User: How does an antibody grip a hydrophobic patch ringed by both positive and negative charges? The site is on a resolvase/invertase-type recombinase catalytic domain-containing protein from Alphaproteobacteria.

Target: MAIYGYARVSTIDQYLAIQEAALKAAGCTVIQEEKKSGSTKQDRKELNTLLEFMRDGDNLVVTRVDRLARSVGDLQEIVRLLKQKGVTLKATE

Starting antibody Fv: VH: QVQLVQSGAEVKKPGSSVKVSCKASGGSSTSLLISWVRQAPGQGLEYLGYIIILLDIPRYNQKFKGRVTITADKSTSTAYMELSSLRSEDTAVYYCARGETGSDGGDYDIYWGQGTMVTVSS VL: DVVMTQSPLSLPVTLGQPASISCRSSQSLLDYKGNDLLYWFQQRPGQSPRRLIYKGSNRASGVPDRFSGSGSGTDFTLKISRVEAEDVGVYYCMQDLLEFWTFGQGTKLEIK

Modelled complex:
């Protein structure tokens, strides 16, 4: 069982540092970071790598769920995938 | 078959609160993201926010922040929308809506509850 | 916010004739997969909205083939090839590109 964090911003490193601090406080030992717009799934290389790596019993923590996807349909797809893998999703906010 | 069954109509006074329920059944177990939309009489549709029932994680349209609370009961697959400090302008039919992925896995389609009329009058 | 603009807002139509409803968004609705995240709903008098078209052009299950959606990016059209009495109601477009749905104002279809 591992507790992974995922952080994403479009611009400034200071916003990423704030997310990192919150994820560390939530107990994440591995934090994946992306600094690109969430407008394309292929531009979400770090998230996709993390999704492939995670296993049953792992935890994925974000500060807000909109870090995973902006559209309701895409968010539902990601939640479905996590549930299929047995991964628990949590949001600190 | 996907179904969304909402609680019954309510008549409320200004300044009070209303809580509308939406019970989801049918469809895949992963289709437990419930959206809330309202429609004032003779008017269009207005999005309030959503909740991921399985995770109890709500998100709110900024326009309604502070007055709307969306919650869930995972054990009954039921979402709730509570609107506080009611005004006459809040008179509307309140709908829940649920996305469902088609059997071929990839198409997002949206099913609606029957609606709950909330009337706010002095 | 993405602003969705429908025209016309009122559409009187003779039975058996075609109808066409336009929806324009303030920004492109194409997602990273090349899908237009644009939906059409029908709301009959006294009823909840009902799904018609998903992702720009795909007919939902159980929707008659006289309904079709077309367009891409910012300009979308719902067409009814031959209007029937049961088609009376209000038609809405909606976007799911951004987290919070926004809807067009609605187009009220009536039989002349």
């Amino acid at each position: 069982m591992a507790i992974y964090g995922y952080a994403r911003v479009s611009t400034i490193d200071q916003y990423l540092a704030i997310q990192e601090a919150a994820l560390k406080a939530a107990g994440c030992t591995v934090i994946q970071e992306e600094k690109k717009s969430g407008s394309t799934k292929q531009d979400r290389k770090e998230l996709n790598t993390l999704l492939e790596f995670m296993r049953d019993g792992d935890n994925l923590v974000v500060t807000r769920v909109d870090r995973l996807a902006r559209s309701v349909g895409d968010l539902q797809e990601i939640v479905r995938l996590l549930k299929q893998k047995g991964v628990t999703l949590k949001a600190t906010e | 078959q996907v179904q969304l069954v909402q609680s019954g109509a309510e008549v409320k006074k200004p300044g009070s609160s209303v809580k509308v329920s939406c019970k989801a059944s049918g469809g895949s177990s992963t289709s437990l993201l419930i959206s809330w939309v309202r429609q004032a009489p003779g008017q269009g549709l207005e999005y309030l926010g959503y909740i991921i029932i399985l995770l109890d994680i709500p998100r709110y349209n900024q326009k309604f922040k502070g007055r709307v609370t969306i919650t869930a009961d995972k054990s009954t697959s039921t979402a709730y929308m509570e609107l506080s400090s009611l005004r006459s302008e809040d008179t509307a039919v309140y709908y829940c809506a649920r996305g469902e992925t088609g059997s071929d896995g990839g198409d997002y389609d949206i099913y609606w509850g029957q609606g709950t009329m909330v009337t706010v009058s002095s | 916010d993405v602003v969705m603009t429908q025209s016309p807002l009122s559409l009187p139509v003779t039975l058996g004739q075609p109808a066409s409803i336009s929806c324009r968004s303030s920004q492109s609705l194409l997602d990273y997969k090349g899908n237009d995240l644009l939906y059409w709903f029908q709301q009959r008098p006294g009823q909840s909205p009902r799904r018609l078209i998903y992702k720009g052009s795909n007919r939902a299950s159980g929707v008659p083939d006289r309904f079709s959606g077309s367009g891409s990016g910012t300009d979308f059209t719902l067409k009814i090839s031959r209007v029937e009495a049961e088609d009376v109601g209000v038609y809405y477009c909606m976007q799911d590109l951004l987290e919070f749905w926004t809807f067009g104002q609605g187009t009220k279809l009536e039989i002349k």

Expert: It has to cover the patch while satisfying the polar groups it shields from water. Here heavy Leu33, Tyr50 and Ile52 cover a target helix bearing Val72, Leu75 and Val79. Antibody residues are marked heavy or light and numbered sequentially along each chain. Every structure and binding effect here is computed rather than measured. Each step starts from the parent, the best design so far.

User: What does light Asp96 to Leu do?

Expert: The aspartate sits against target Ser71 and Val72 and hydrogen-bonds to the backbone of Val72 and Gly73. Predicted binding is reduced, and no reliable pose emerges. Aspartate probably caps the exposed backbone NH groups where the target helix begins, which leucine cannot do.

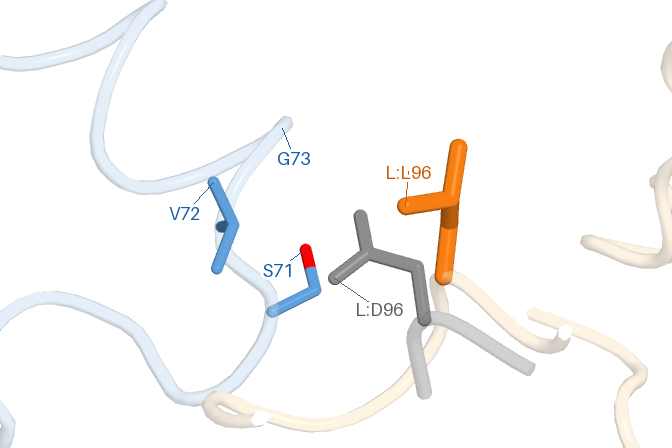
Light Asp96 to Leu is overlaid on the parent's pose, with the old side chain gray, the new one orange, and target Ser71, Val72 and Gly73 blue. Only one of the repeated predictions is pictured each time, with dashes for its possible hydrogen bonds; the text goes by what most predictions agree on, which may be fewer bonds.

User: And light Asp31 to Gly?

Expert: This aspartate lies near another negative charge, target Asp74. Predicted binding is essentially unchanged, so the parent stays. Glycine only grazes target Thr40, and the repulsion it removes apparently costs little.

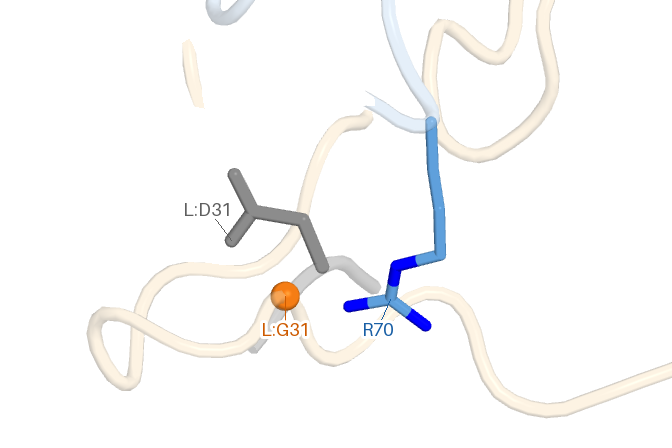
Light Asp31 to Gly is shown with target Arg70.

User: What about light Leu98 to Glu?

Expert: The leucine hardly reaches target Arg70 and Ser71. Predicted binding is improved, and this variant becomes the parent. Glutamate forms a salt bridge with target Arg70, while light Asp96 gains hydrogen bonds to target Ser71. Both may help, although heavy Leu54 loses contact with target Lys83.

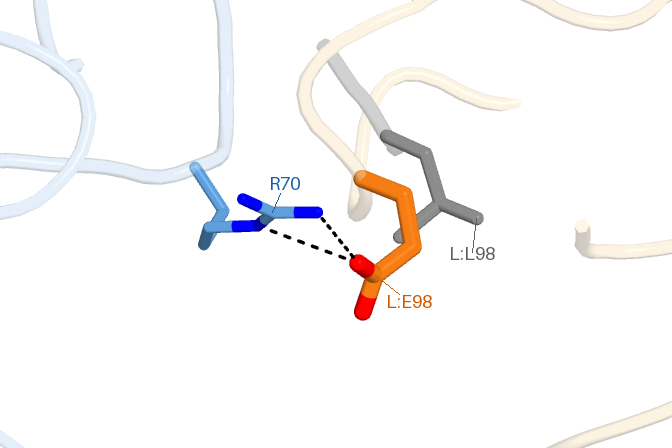
Light Leu98 to Glu is shown with target Arg70.

User: How does light Asp31 to Lys fare?

Expert: Reversing the charge beside target Asp74 reduces predicted binding. Lysine forms a salt bridge with Asp74 and touches target Thr40, but it also approaches target Arg44, and light Tyr32 loses contact with target Thr40 and Asp43. Those costs plausibly outweigh the new pairing.

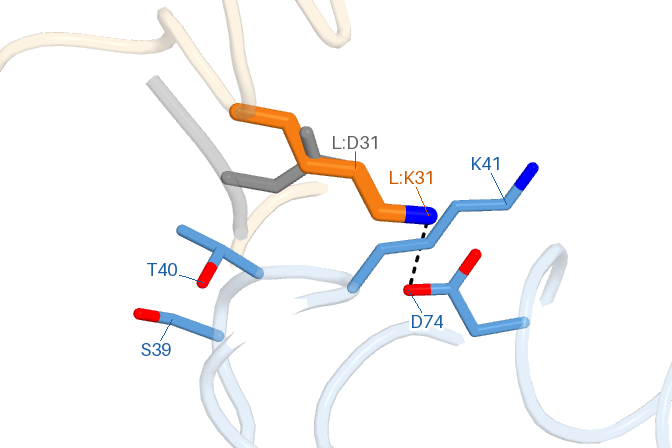
Light Asp31 to Lys appears with target Ser39, Thr40, Lys41 and Asp74.

User: And light Asp96 to Arg?

Expert: In this parent, the aspartate hydrogen-bonds to target Ser71, Val72 and Gly73. Predicted binding is greatly reduced, with no dependable pose. A long, positive side chain probably suits the start of a helix poorly, since the backbone there carries partial positive charge.

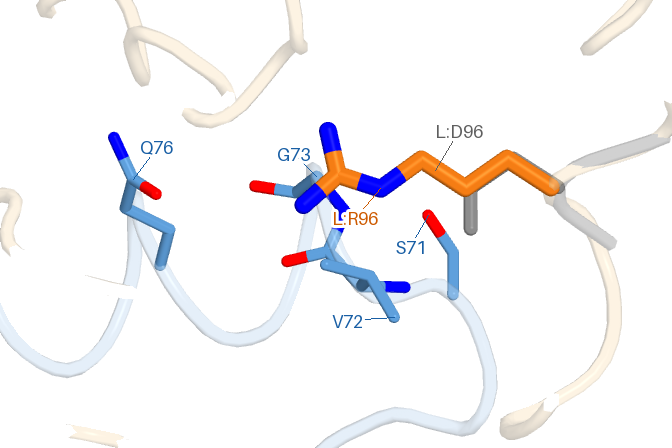
Light Asp96 to Arg is overlaid on the parent's pose beside target Ser71, Val72, Gly73 and Gln76.

User: What happens with heavy Gly99 to Tyr?

Expert: The glycine's backbone hydrogen-bonds to target Gln76. The mutation leaves predicted binding about the same and is not kept. Tyrosine retains that bond and rests on target Val72 and Gly73, but heavy Tyr108 loses its contact with Gly73, suggesting an even trade.

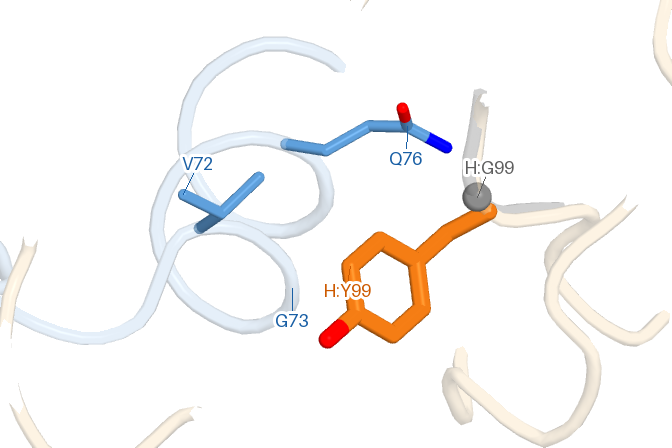
Heavy Gly99 to Tyr appears with target Val72, Gly73 and Gln76.

User: What about heavy Ile57 to Leu, heavy Glu100 to Ser and light Asp31 to Tyr together?

Expert: The isoleucine contacts target Val65, the glutamate brushes target Gln76, and the aspartate neighbours target Asp74. Together the mutations reduce predicted binding. Leucine adds target Ala91, serine still brushes Gln76, and tyrosine lies along target Ser39 to Lys41, hydrogen-bonding to Asp74 and the Lys41 backbone. Light Tyr32 again loses target Thr40 and Asp43, which may matter, but no single mutation can be blamed.

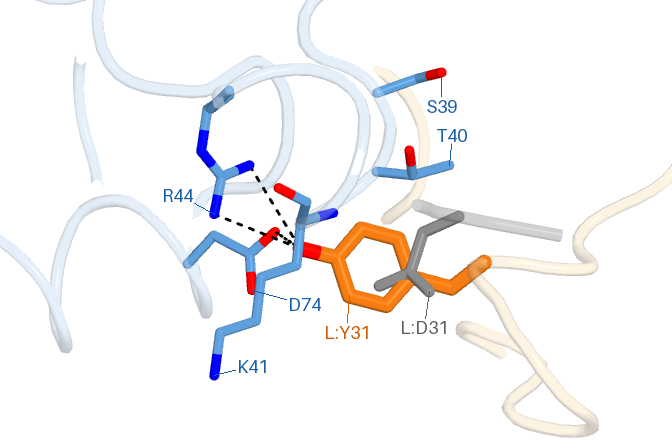
Light Asp31 to Tyr is shown with target Ser39, Thr40, Lys41, Arg44 and Asp74.

User: And heavy Ser31 to Ile, light Asp96 to Asn and light Glu99 to Ser?

Expert: The serine touches target Val79, and the aspartate caps the target helix. The glutamate, near target Asp66, holds target Arg70 through a salt bridge and a backbone hydrogen bond. Predicted binding is sharply reduced. Lost polar contacts are a plausible cause, but there is no trustworthy pose, and this step cannot separate the mutations.

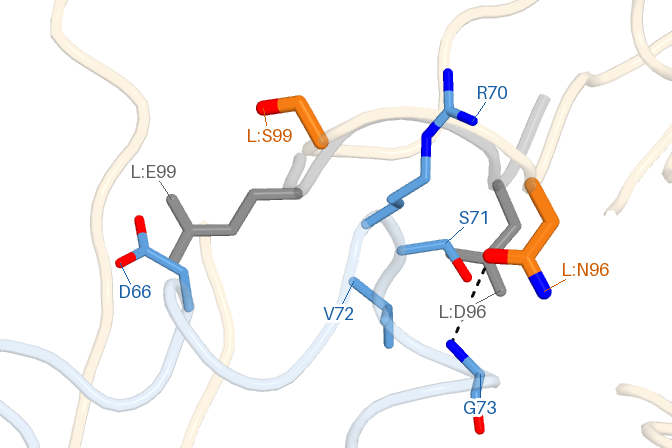
Light Asp96 to Asn and light Glu99 to Ser appear with target Asp66, Arg70, Ser71, Val72 and Gly73.

User: What does heavy Ser31 to Met do?

Expert: Replacing the serine against target Val79 leaves predicted binding effectively unchanged, and the parent stays. Methionine finds no lasting contact, and heavy Leu33 loses target Gln76. Heavy position 31 seems to contribute little.

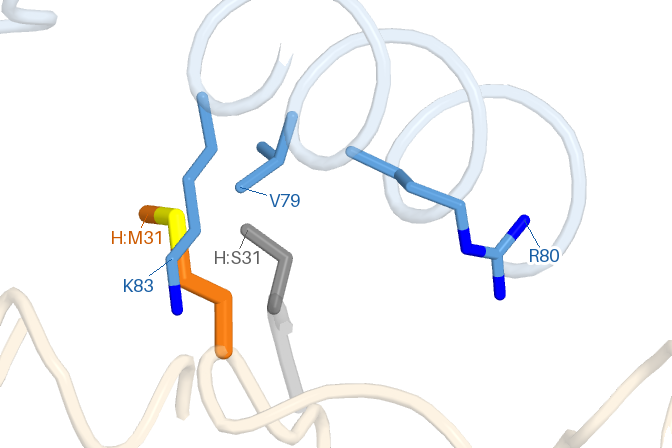
Heavy Ser31 to Met is shown with target Val79, Arg80 and Lys83.

User: And light Leu97 to Trp?

Expert: The leucine skims target Arg70 and Ser71. Predicted binding is about the same, so the mutation is dropped. Tryptophan leans on Arg70, but the light Glu98 salt bridge and one light Asp96 hydrogen bond to Ser71 disappear, perhaps cancelling the gain.

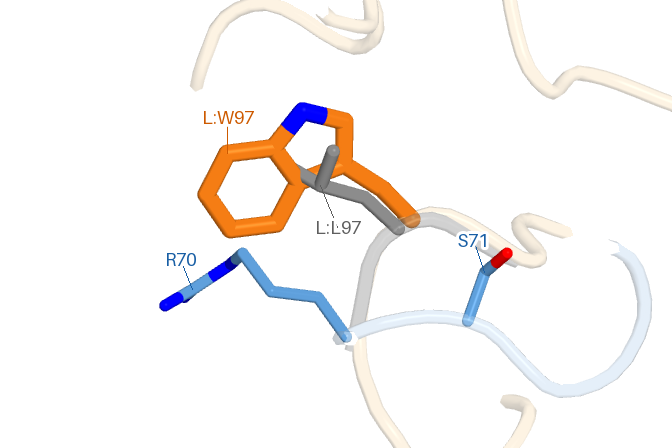
Light Leu97 to Trp appears with target Arg70 and Ser71.

User: What about light Asp96 to Asn alone?

Expert: The aspartate bonds to target Ser71, Val72 and Gly73, and replacing it greatly reduces predicted binding. The variant cannot be placed with confidence. Asparagine is similar in size but neutral, with a hydrogen-bond donor in place of one acceptor, so the carboxylate itself seems important. This mutation could suffice to explain the loss in the earlier triple containing it.

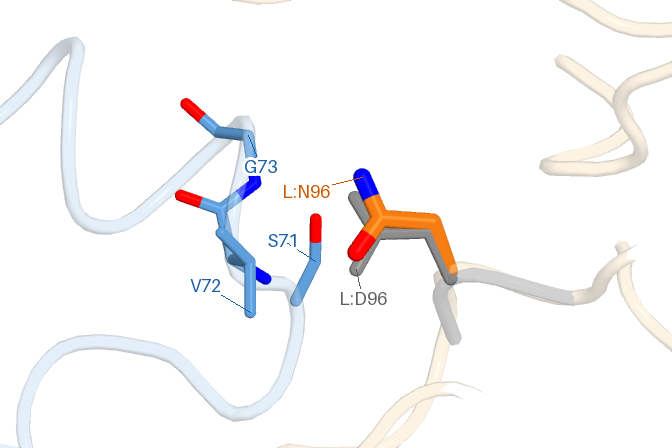
Light Asp96 to Asn is overlaid on the parent's pose beside target Ser71, Val72 and Gly73.

User: How does heavy Leu54 to Asp fare?

Expert: The leucine has no stable target contact in this parent. The mutation improves predicted binding and is carried forward alongside light Glu98. Aspartate forms a salt bridge with target Lys83, which likely makes an idle position useful, even though heavy Ile52 loses target Val65.

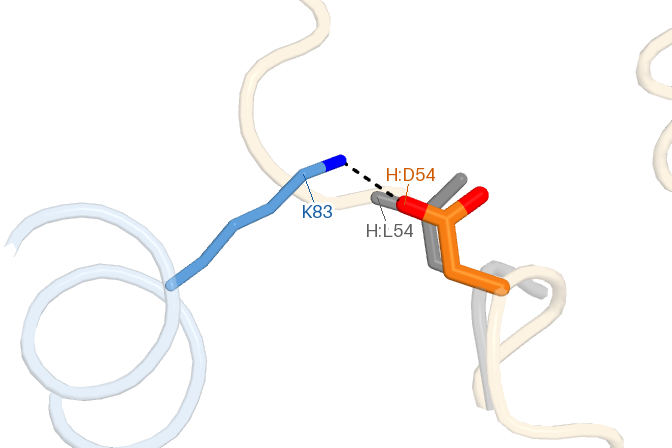
Heavy Leu54 to Asp is shown with target Lys83.

User: What about heavy Thr30 to Trp, heavy Tyr108 to Gln and light Asp96 to Val?

Expert: The threonine's backbone bonds to target Lys83, the tyrosine covers target Gly73, and the aspartate caps the helix. Predicted binding is reduced. Tryptophan lies against target Arg80 and Lys83, but glutamine and valine make only glancing contacts, and light Trp101 loses target Val72. A few contacts form elsewhere. The missing cap is a likely contributor, though it is not isolated here.

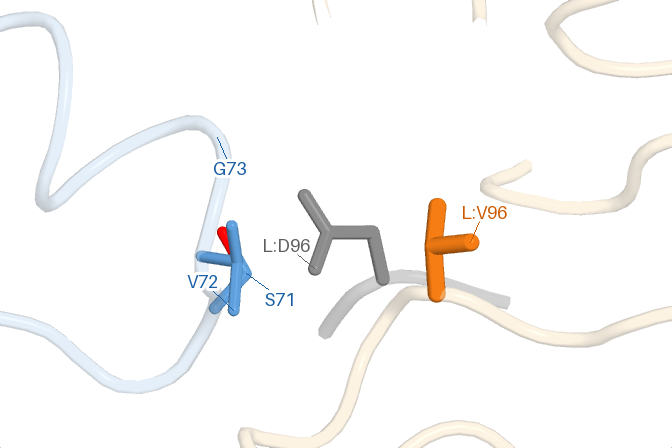
Light Asp96 to Val appears with target Ser71, Val72 and Gly73.

User: And light Asp96 to Asn on the current parent?

Expert: The aspartate still bonds to target Ser71, Val72 and Gly73. Here too, predicted binding is reduced. Asparagine stays near all three but makes none of those hydrogen bonds, supporting the inference that the cap needs a carboxylate.

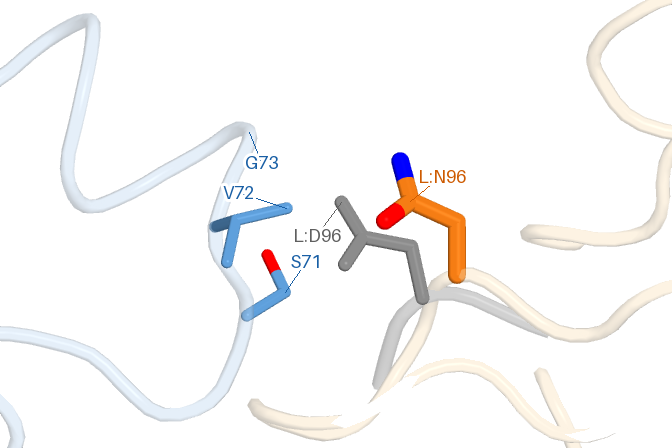
Light Asp96 to Asn is shown with target Ser71, Val72 and Gly73.

User: What happens with heavy Ser31 to Gly, heavy Leu55 to Tyr and light Tyr32 to Arg?

Expert: The serine grazes the target helix, the leucine touches target Leu89, and the tyrosine rests on target Thr40, Asp43 and Arg44. Predicted binding is improved, and all three mutations are kept.

Glycine remains peripheral. Heavy Tyr55 spans target Val79, Lys83, Thr88 and Leu89 and hydrogen-bonds to the Val87 backbone. Light Arg32 forms a salt bridge with target Asp43, despite nearby target Arg8 and Lys36. Broader packing and the new charge pair may both help, but their shares are unknown.

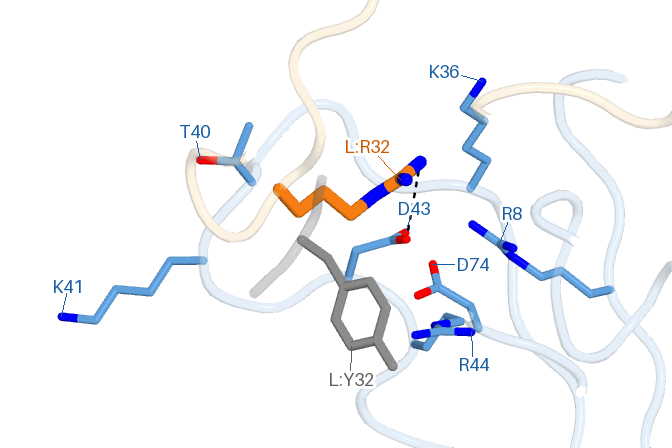
Light Tyr32 to Arg appears with target residues including Arg8, Lys36, Thr40, Asp43 and Arg44.

User: And heavy Leu33 to Met, heavy Ile57 to Tyr and heavy Gly105 to Tyr?

Expert: The leucine contacts target Val72, Leu75 and Gln76, the isoleucine meets target Val65 and Leu89 to Ala91, and the glycine brushes target Glu77. Predicted binding is strongly reduced. Methionine loses Val72, heavy Tyr57 loses Leu89 and Lys90, and heavy Tyr105 finds no steady partner. The light Arg32 salt bridge also goes. Poorer hydrophobic fit is a plausible cause, with no one mutation singled out.

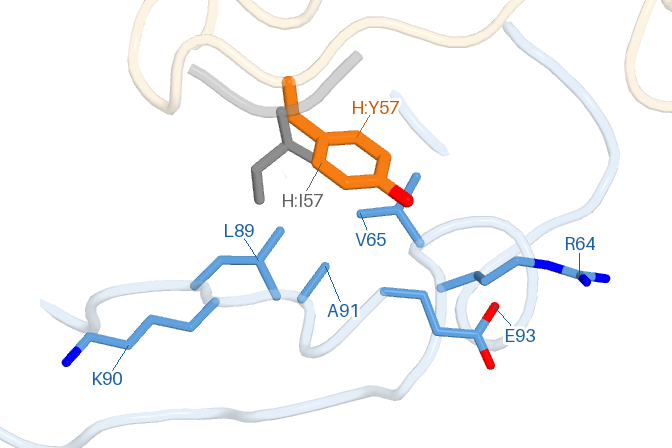
Heavy Ile57 to Tyr is shown with target residues including Val65, Leu89, Lys90 and Ala91.

User: Which design is best overall, and what does this target want?

Expert: The best carries heavy Gly31, Asp54 and Tyr55 with light Arg32 and Glu98. Its predicted binding is greatly improved over the start, and its interface is modelled with moderate confidence.

Final design: VH: QVQLVQSGAEVKKPGSSVKVSCKASGGSSTGLLISWVRQAPGQGLEYLGYIIIDYDIPRYNQKFKGRVTITADKSTSTAYMELSSLRSEDTAVYYCARGETGSDGGDYDIYWGQGTMVTVSS VL: DVVMTQSPLSLPVTLGQPASISCRSSQSLLDRKGNDLLYWFQQRPGQSPRRLIYKGSNRASGVPDRFSGSGSGTDFTLKISRVEAEDVGVYYCMQDLEEFWTFGQGTKLEIK

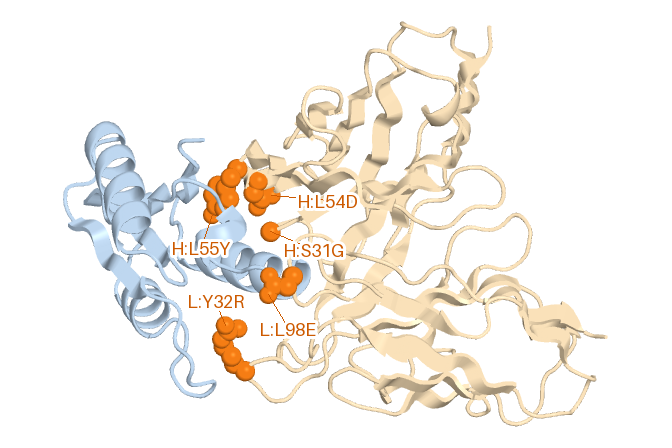
The whole complex shows the target in pale blue and the antibody in pale orange, with side chains that differ from the start as orange spheres.

The predictions most clearly favor aspartate at light 96, capping the target helix, over Leu, Arg or even Asn. They favor keeping the hydrophobic cover of heavy Leu33, Tyr50, Ile52 and Ile57 and light Trp101 over target Val65, Val72, Leu75, Val79 and Leu89, though none of these antibody residues is varied alone.

At the rim, they favor acids at light 98 and heavy 54, facing target Arg70 and Lys83. Heavy Tyr55 and light Arg32 are supported only as a set with heavy Gly31. The predictions give no reward for bulk that merely trades contacts, and they argue against large side chains at light 31 that cost a neighbour its hold on the target.